# Minibinder design review: a bdelloid C-CAP/cofactor C-like protein

This site asks a binder to cover exposed hydrophobic side chains while accommodating the charged groups beside them. The target, a C-CAP/cofactor C-like domain-containing protein from Bdelloidea, presents that mixture across a helix, a set of strands and nearby loops. All structures and binding outcomes here are computed predictions, with no experimental measurement behind them.

Target sequence: MKLRAQLHALQSQTLSSTHRMDFTKTNEENLKQEHEESNSILSSSTTNIIVSSNTINISNKNNELIRLDSIDLNGKDVAIENLNQCELFLKGVPSSLQIKNLQACILIVGPCSRSILIDQCRQCEFALACQQLRIHTSNECDFYVHITAQPIIEDCHNLRFAPYNVEYNLKDEHIKQSGLTWTKDYWNDVRDFNHMIVGIPSPNWEIIEEEERKEWSLD

Starting binder, 67 residues in three helices: GLEEILEDVRNVARSAKESDLRDTYFQIIDLVEENADDIFDSEEELEDFEEMVYQVVMDVKREKLAQ

Predicted starting complex, target first:
Amino acid sequence: MKLRAQLHALQSQTLSSTHRMDFTKTNEENLKQEHEESNSILSSSTTNIIVSSNTINISNKNNELIRLDSIDLNGKDVAIENLNQCELFLKGVPSSLQIKNLQACILIVGPCSRSILIDQCRQCEFALACQQLRIHTSNECDFYVHITAQPIIEDCHNLRFAPYNVEYNLKDEHIKQSGLTWTKDYWNDVRDFNHMIVGIPSPNWEIIEEEERKEWSLD
Amino acid sequence: GLEEILEDVRNVARSAKESDLRDTYFQIIDLVEENADDIFDSEEELEDFEEMVYQVVMDVKREKLAQ
Repeated sequence: MKLRAQLHALQSQTLSSTHRMDFTKTNEENLKQEHEESNSILSSSTTNIIVSSNTINISNKNNELIRLDSIDLNGKDVAIENLNQCELFLKGVPSSLQIKNLQACILIVGPCSRSILIDQCRQCEFALACQQLRIHTSNECDFYVHITAQPIIEDCHNLRFAPYNVEYNLKDEHIKQSGLTWTKDYWNDVRDFNHMIVGIPSPNWEIIEEEERKEWSLD
Repeated sequence: GLEEILEDVRNVARSAKESDLRDTYFQIIDLVEENADDIFDSEEELEDFEEMVYQVVMDVKREKLAQ
């Protein structure tokens, strides 16, 4: 019942471009827009790491090494964007990651308790663990992953996958904190939203052969 | 039951433009997961149902591309 009502409402929204009858217009949603100009990161040298009570934003960096730990990361939603030739070692348990527009970067992260979205990344190497992994518009990237639902890719090519193999002294503790099931892992069961031919493997991703796999650490 | 929910999923997907189906799929999954405790007795049941949702959306995608 509640789910069905929500799906019917979603259907109505997707039809909204034309011919929508507006019999139930209520005046409730003039939610205040309270986005202010806030940021005033006035530095031209591009060290943009902004940490608040629930979020971390790392943006606009070139050729930098960044290390964060549990004090910074635990329970946070992390946004990472517009990085070039950066190396990030995030030793903690974030709630989610949103990653956009990375070029030639390395990102090694402890277990994330919810979801990770990757968009517009090229020539990157990732080591990630989460519930859902969604990858859009990315190419030439390697993913060392532990994922409790099948990852989904769209508009991607030349992706490679291997199991999450990050080793460090707090790994077991962080896995427990994340709530991730470690006995179920869909690292090699990738769904490609562009691949419509049943029974034929997607040409856009492959498995990294064991002898070619790198070994990652957060120690 | 679950068959009725899947038919609702199909109708949502059919109402969306083909170019919006990725986002529509994730919106559907978010709704399923918000209600999972009320509907499913285990993670395995949830995962099986989410696979069915994926297949329904992909069926609709194939249908739209064949037009």

Binder helices 1 and 2 meet the target helix around Leu3, Leu7 and Leu10. Helix 2 also crosses the target strands at Arg134, Ile152 and Glu154, while helix 3 faces target loop residues including Phe193 and Met196. Each round modifies the reference, meaning the best design so far, and is compared with it.

## The flanks of the interface

Round 1 makes Val32Leu, which is predicted to be harmless. Leucine rests against target Leu3, which valine only grazes, and binder Leu21 and Val57 gain contact with target Phe193. The extra packing brings no clear advantage, so the starting design remains the reference.

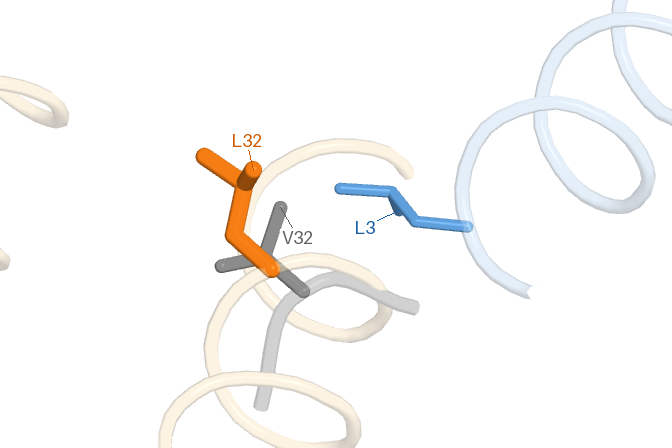
Val32Leu beside target Leu3, with the old side chain gray, the new one orange and the target blue. Here and below, any dashes link polar atoms that lie close in one sampled model; the text goes by what most predictions agree on, which may be fewer bonds.

In round 2, Arg62Lys scores below the reference. Both side chains are positive and both lie against target Met196, so the contacts leave the loss unexplained.

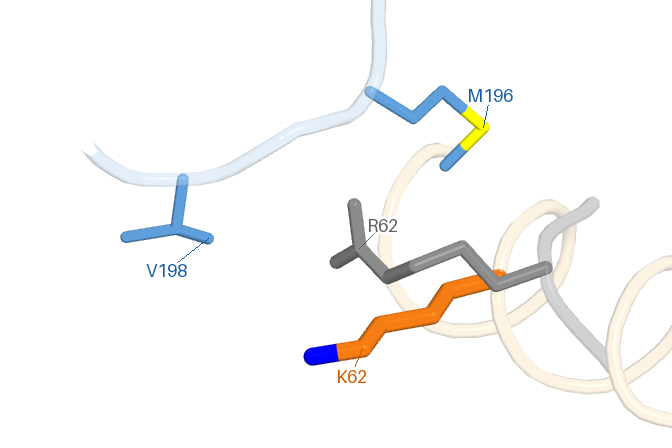
Arg62Lys near target Met196 and Val198.

Round 3, Asn11Tyr + Glu33Asp, scores about level and is not kept. Before and after, binder position 11 only brushes target Gln11, as position 33 does target Gln132, leaving little to gain or lose.

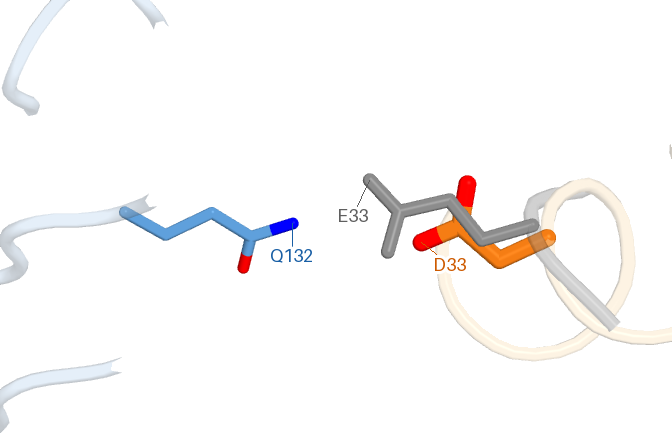
Glu33Asp beside target Gln132.

## The helix face and the strand surface

Val12Leu + Phe26Gln, in round 4, gives a poorer predicted binder. Leucine keeps target Leu10 and Gln11 but loses Leu7. Glutamine gives up the ring's packing against target Arg134 and Ile152. Either loss of nonpolar contact could be responsible.

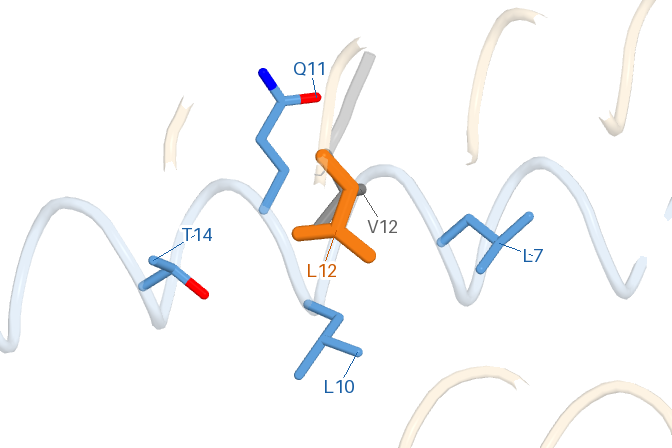
Val12Leu among target Leu7, Leu10, Gln11 and Thr14.

Arg22His + Met58Leu, in round 5, gives a better predicted binder. Arginine lies against target His136, Glu154 and Phe193, forming a salt bridge with the glutamate. Histidine loses that bridge and the His136 contact, but adds target Arg134, Ile152 and Ile153, with a hydrogen bond to the Ile152 backbone. Binder Leu58 keeps target Met196 and loses Phe193. A compact ring may suit the strands better than a long charged chain, although the two changes are not tested separately. Both enter the reference.

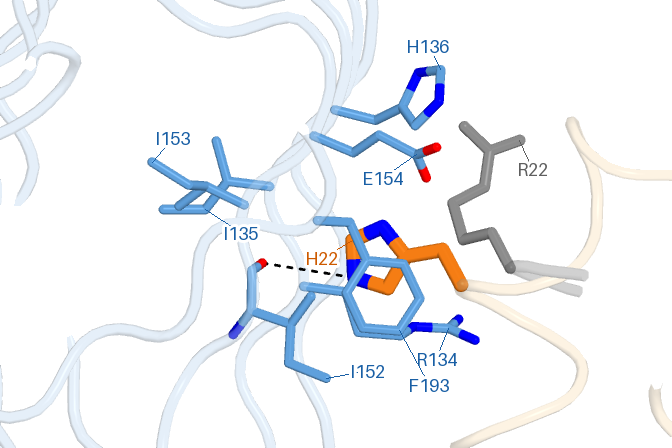
Arg22His among target Arg134, His136, Ile152, Ile153, Glu154 and Phe193.

## Charged neighbors on the helix and loops

Round 6 tries Asp8Glu + Asn35His, which is predicted to be harmful. Glutamate preserves the salt bridge to target Arg4 but loses aspartate's packing and hydrogen bond with target His8. Binder His35 retains the contacts with target Leu3 and Gln6 and adds Lys2. The longer acid may be poorly placed to serve both of aspartate's polar partners.

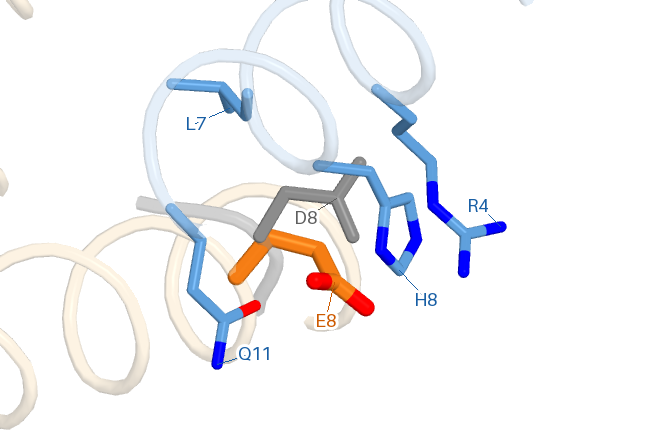
Asp8Glu near target Arg4, Leu7, His8 and Gln11.

With Asp8Glu + Leu21Val, round 7 scores below the reference. Target His8 is again lost, while either residue at binder position 21 only skims target Phe193. Binder His22 also loses its backbone hydrogen bond and its contact with target Ile153. Suspicion falls on the shared Asp8Glu, though it never appears alone.

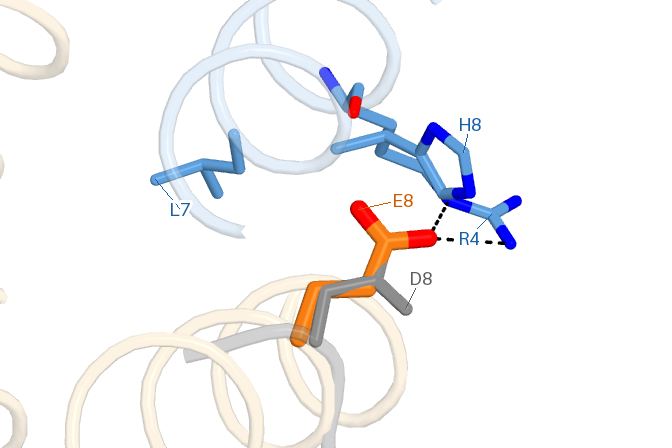
Asp8Glu beside target Arg4, Leu7 and His8.

Round 8 combines Glu43Gln + Tyr54His and is a poorer predicted binder. Neutral glutamine gives up a salt bridge with target Lys184. The smaller ring at binder position 54 keeps target Arg191 and Phe193 but no longer reaches Ile152, and binder His22 loses the same contacts as in round 7. New hydrogen bonds elsewhere apparently do not compensate.

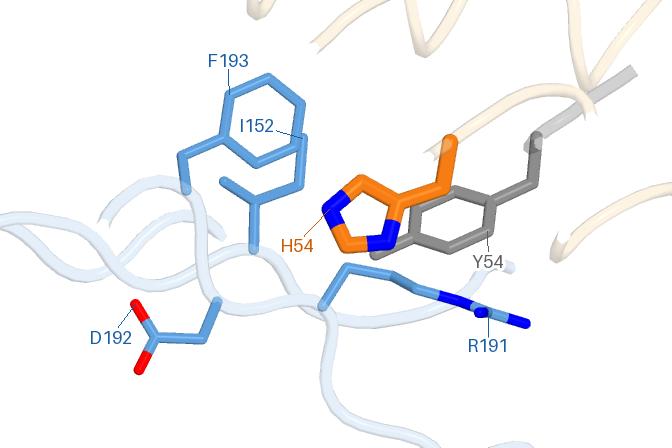
Tyr54His among target Ile152, Arg191, Asp192 and Phe193.

## Along the target's leucines and the adjoining strands

In round 9, Val12His is predicted to be harmful. Histidine touches target Leu10, Gln11 and Thr14 but loses Leu7, as leucine does in round 4. This single change supports the inference that small, branched valine fits the helix face better than larger residues.

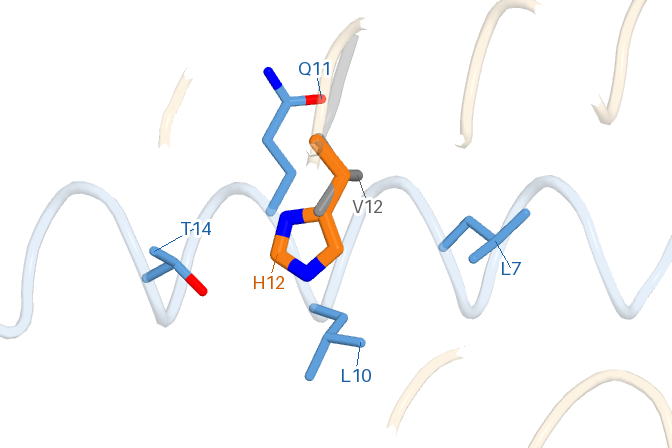
Val12His among target Leu7, Leu10, Gln11 and Thr14.

Round 10, Phe26Asp + Leu31Phe, scores far below the reference. Aspartate gains a salt bridge with target Arg134 but abandons Gln132 and Ile152, and binder His22 loses its backbone hydrogen bond. Binder Phe31 meets target Gln6 and Leu10 just as leucine does. Together with round 4, this suggests that polar groups cannot replace the ring at position 26, though added bulk at 31 may contribute.

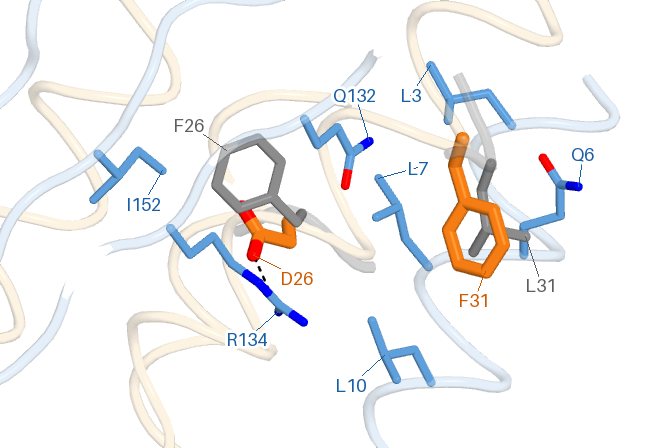
Phe26Asp + Leu31Phe with target Gln6, Leu10, Gln132, Arg134 and Ile152.

Glu34Tyr + Ile39Tyr, in round 11, is predicted to be harmless and is not carried forward. Binder position 34 still hardly reaches target Gln6, and position 39 still covers target Leu3. This edge seems to have room for rings without rewarding them.

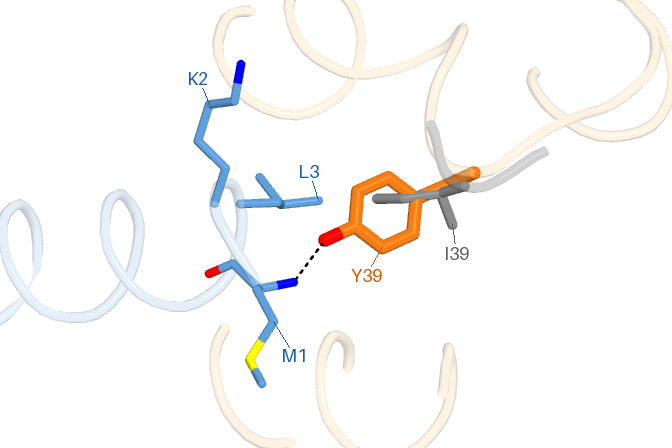
Ile39Tyr near target Met1, Lys2 and Leu3.

Round 12 makes Asn35Ser and scores about level, leaving the reference unchanged. Serine stays against target Leu3 but drops the hydrogen bond to target Gln6. That bond appears dispensable, perhaps because water can replace it.

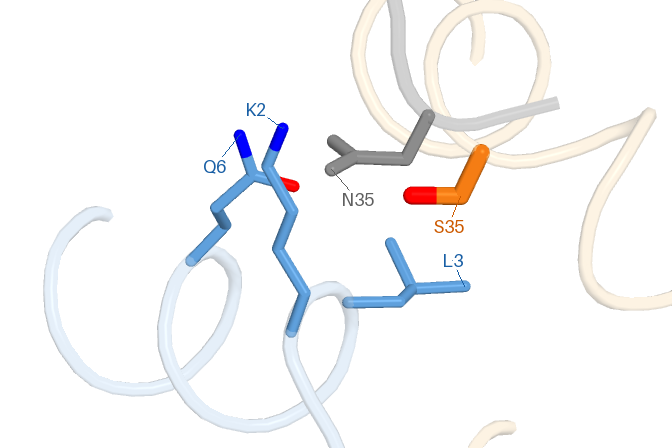
Asn35Ser near target Lys2, Leu3 and Gln6.

## Around target Phe193, and back across the helix

In round 13, Asp8Gln + Lys61Arg is a far poorer predicted binder. The variant cannot be placed reliably on the target, so its contacts are unknown. In the reference, binder Asp8 pairs with target Arg4 and His8, while binder Lys61 forms a salt bridge with target Glu154 and lies across Phe193 and Met196. Removing the acid's charge or enlarging the basic group could disturb these arrangements.

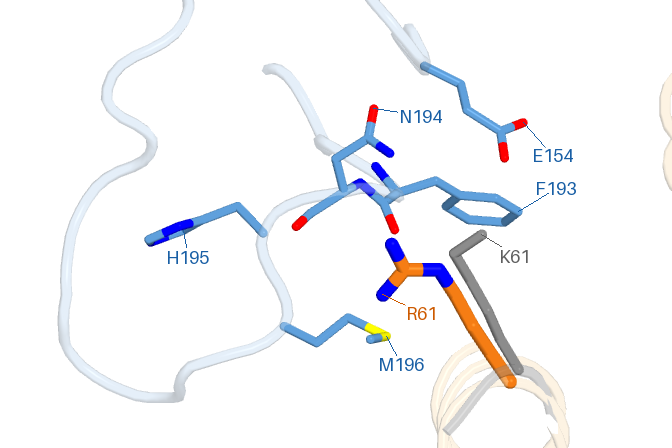
Lys61Arg, with the variant laid onto the reference pose, near target Glu154, Phe193 and Met196.

Round 14 introduces Arg62Tyr, which is predicted to be harmful. Tyrosine keeps target Met196 and adds a hydrogen bond to the backbone of target Phe193, but binder Lys61 loses its Met196 contact. Since lysine also scores lower at position 62, arginine's particular reach or shape may matter more than charge alone.

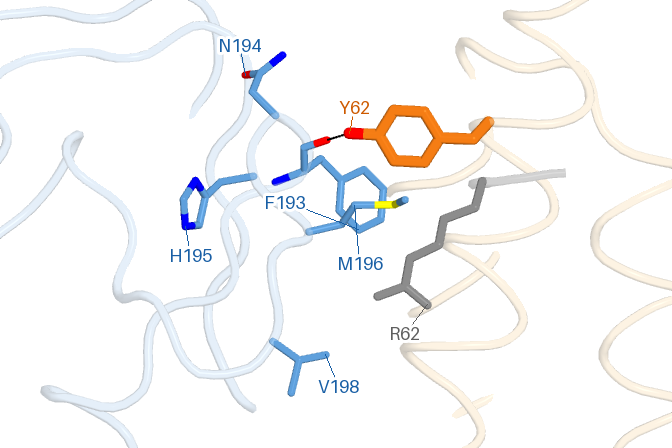
Arg62Tyr near target Phe193, Met196 and Val198.

Asn11Leu + Glu18Lys, in round 15, scores about the same as the reference and is not adopted. Binder position 11 remains marginal to target Gln11. Lysine removes a negative charge near target Glu154 but finds no steady partner, suggesting that the apparent repulsion costs little.

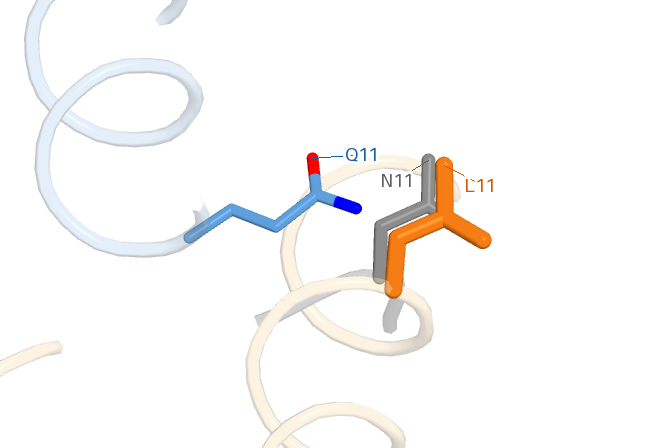
Asn11Leu beside target Gln11.

Round 16 tests Glu43Ala + Tyr54Val, which is predicted to be very harmful. Alanine loses the salt bridge to target Lys184, and valine keeps target Arg191 while losing both Ile152 and Phe193. Binder His22 loosens as in round 8. Both rounds remove the same salt bridge, so the larger drop here plausibly reflects the missing ring at position 54.

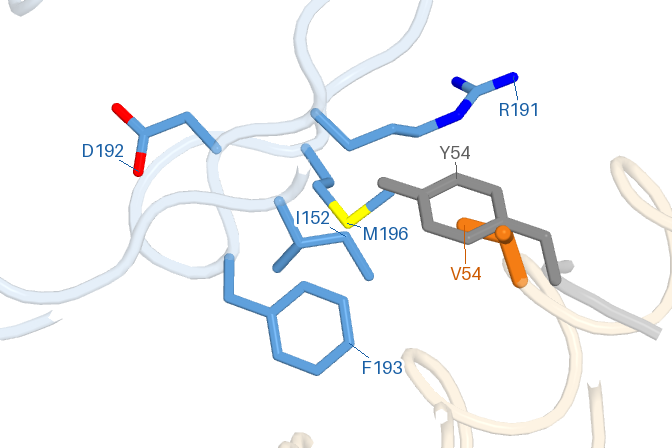
Tyr54Val near target Ile152, Arg191, Phe193 and Met196.

Round 17 tests His22Phe, which is predicted to be helpful and becomes the reference. Phenylalanine retains all of histidine's packing partners and recovers target His136. Its side chain cannot hydrogen bond to the target Ile152 backbone, and binder Phe26 and Asp30 lose their contacts with target Gln132. Filling this surface with a hydrophobic ring therefore seems worth more than those interactions.

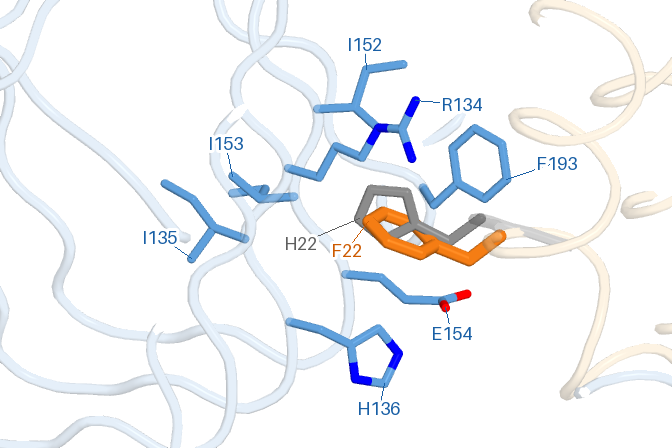
His22Phe among target Arg134, His136, Ile152, Ile153, Glu154 and Phe193.

## The whole interface

The best design carries Arg22Phe + Met58Leu relative to the start. It is a far better predicted binder than the starting design, and its interface is modelled with confidence.

Final sequence: GLEEILEDVRNVARSAKESDLFDTYFQIIDLVEENADDIFDSEEELEDFEEMVYQVVLDVKREKLAQ

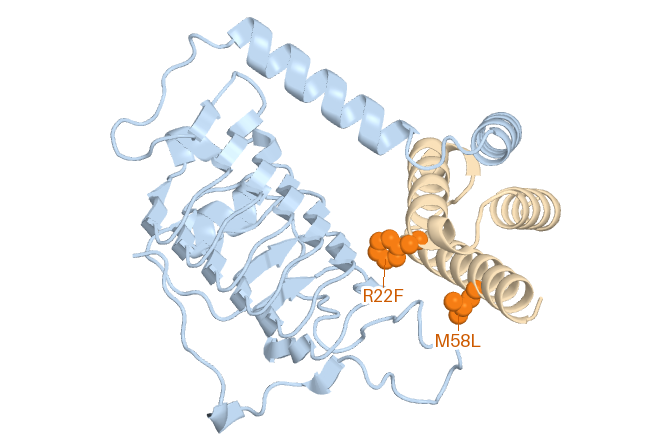
The final complex, with the target pale blue, the binder pale orange and the changed side chains Phe22 and Leu58 as orange spheres.

The predictions favor aromatic coverage around target Ile152 and Phe193. The clearest case is phenylalanine at binder position 22. Paired changes also argue for keeping binder Phe26 and Tyr54 and avoiding smaller replacements, even one that adds a salt bridge.

Against the target helix, they favor a small hydrophobic residue, valine, at binder position 12, and probably the short acid aspartate at position 8. Along the loops, they favor arginine over lysine or tyrosine at binder position 62. Binder Leu58, Lys61 and Glu43 are reasonable to retain, although none is tested alone.

Binder positions 11, 18, 32 to 35 and 39 tolerate the changes tried without predicted gain. The main things to avoid are extra bulk at position 12, a longer or neutral residue at position 8, and trading the central rings for polar contacts.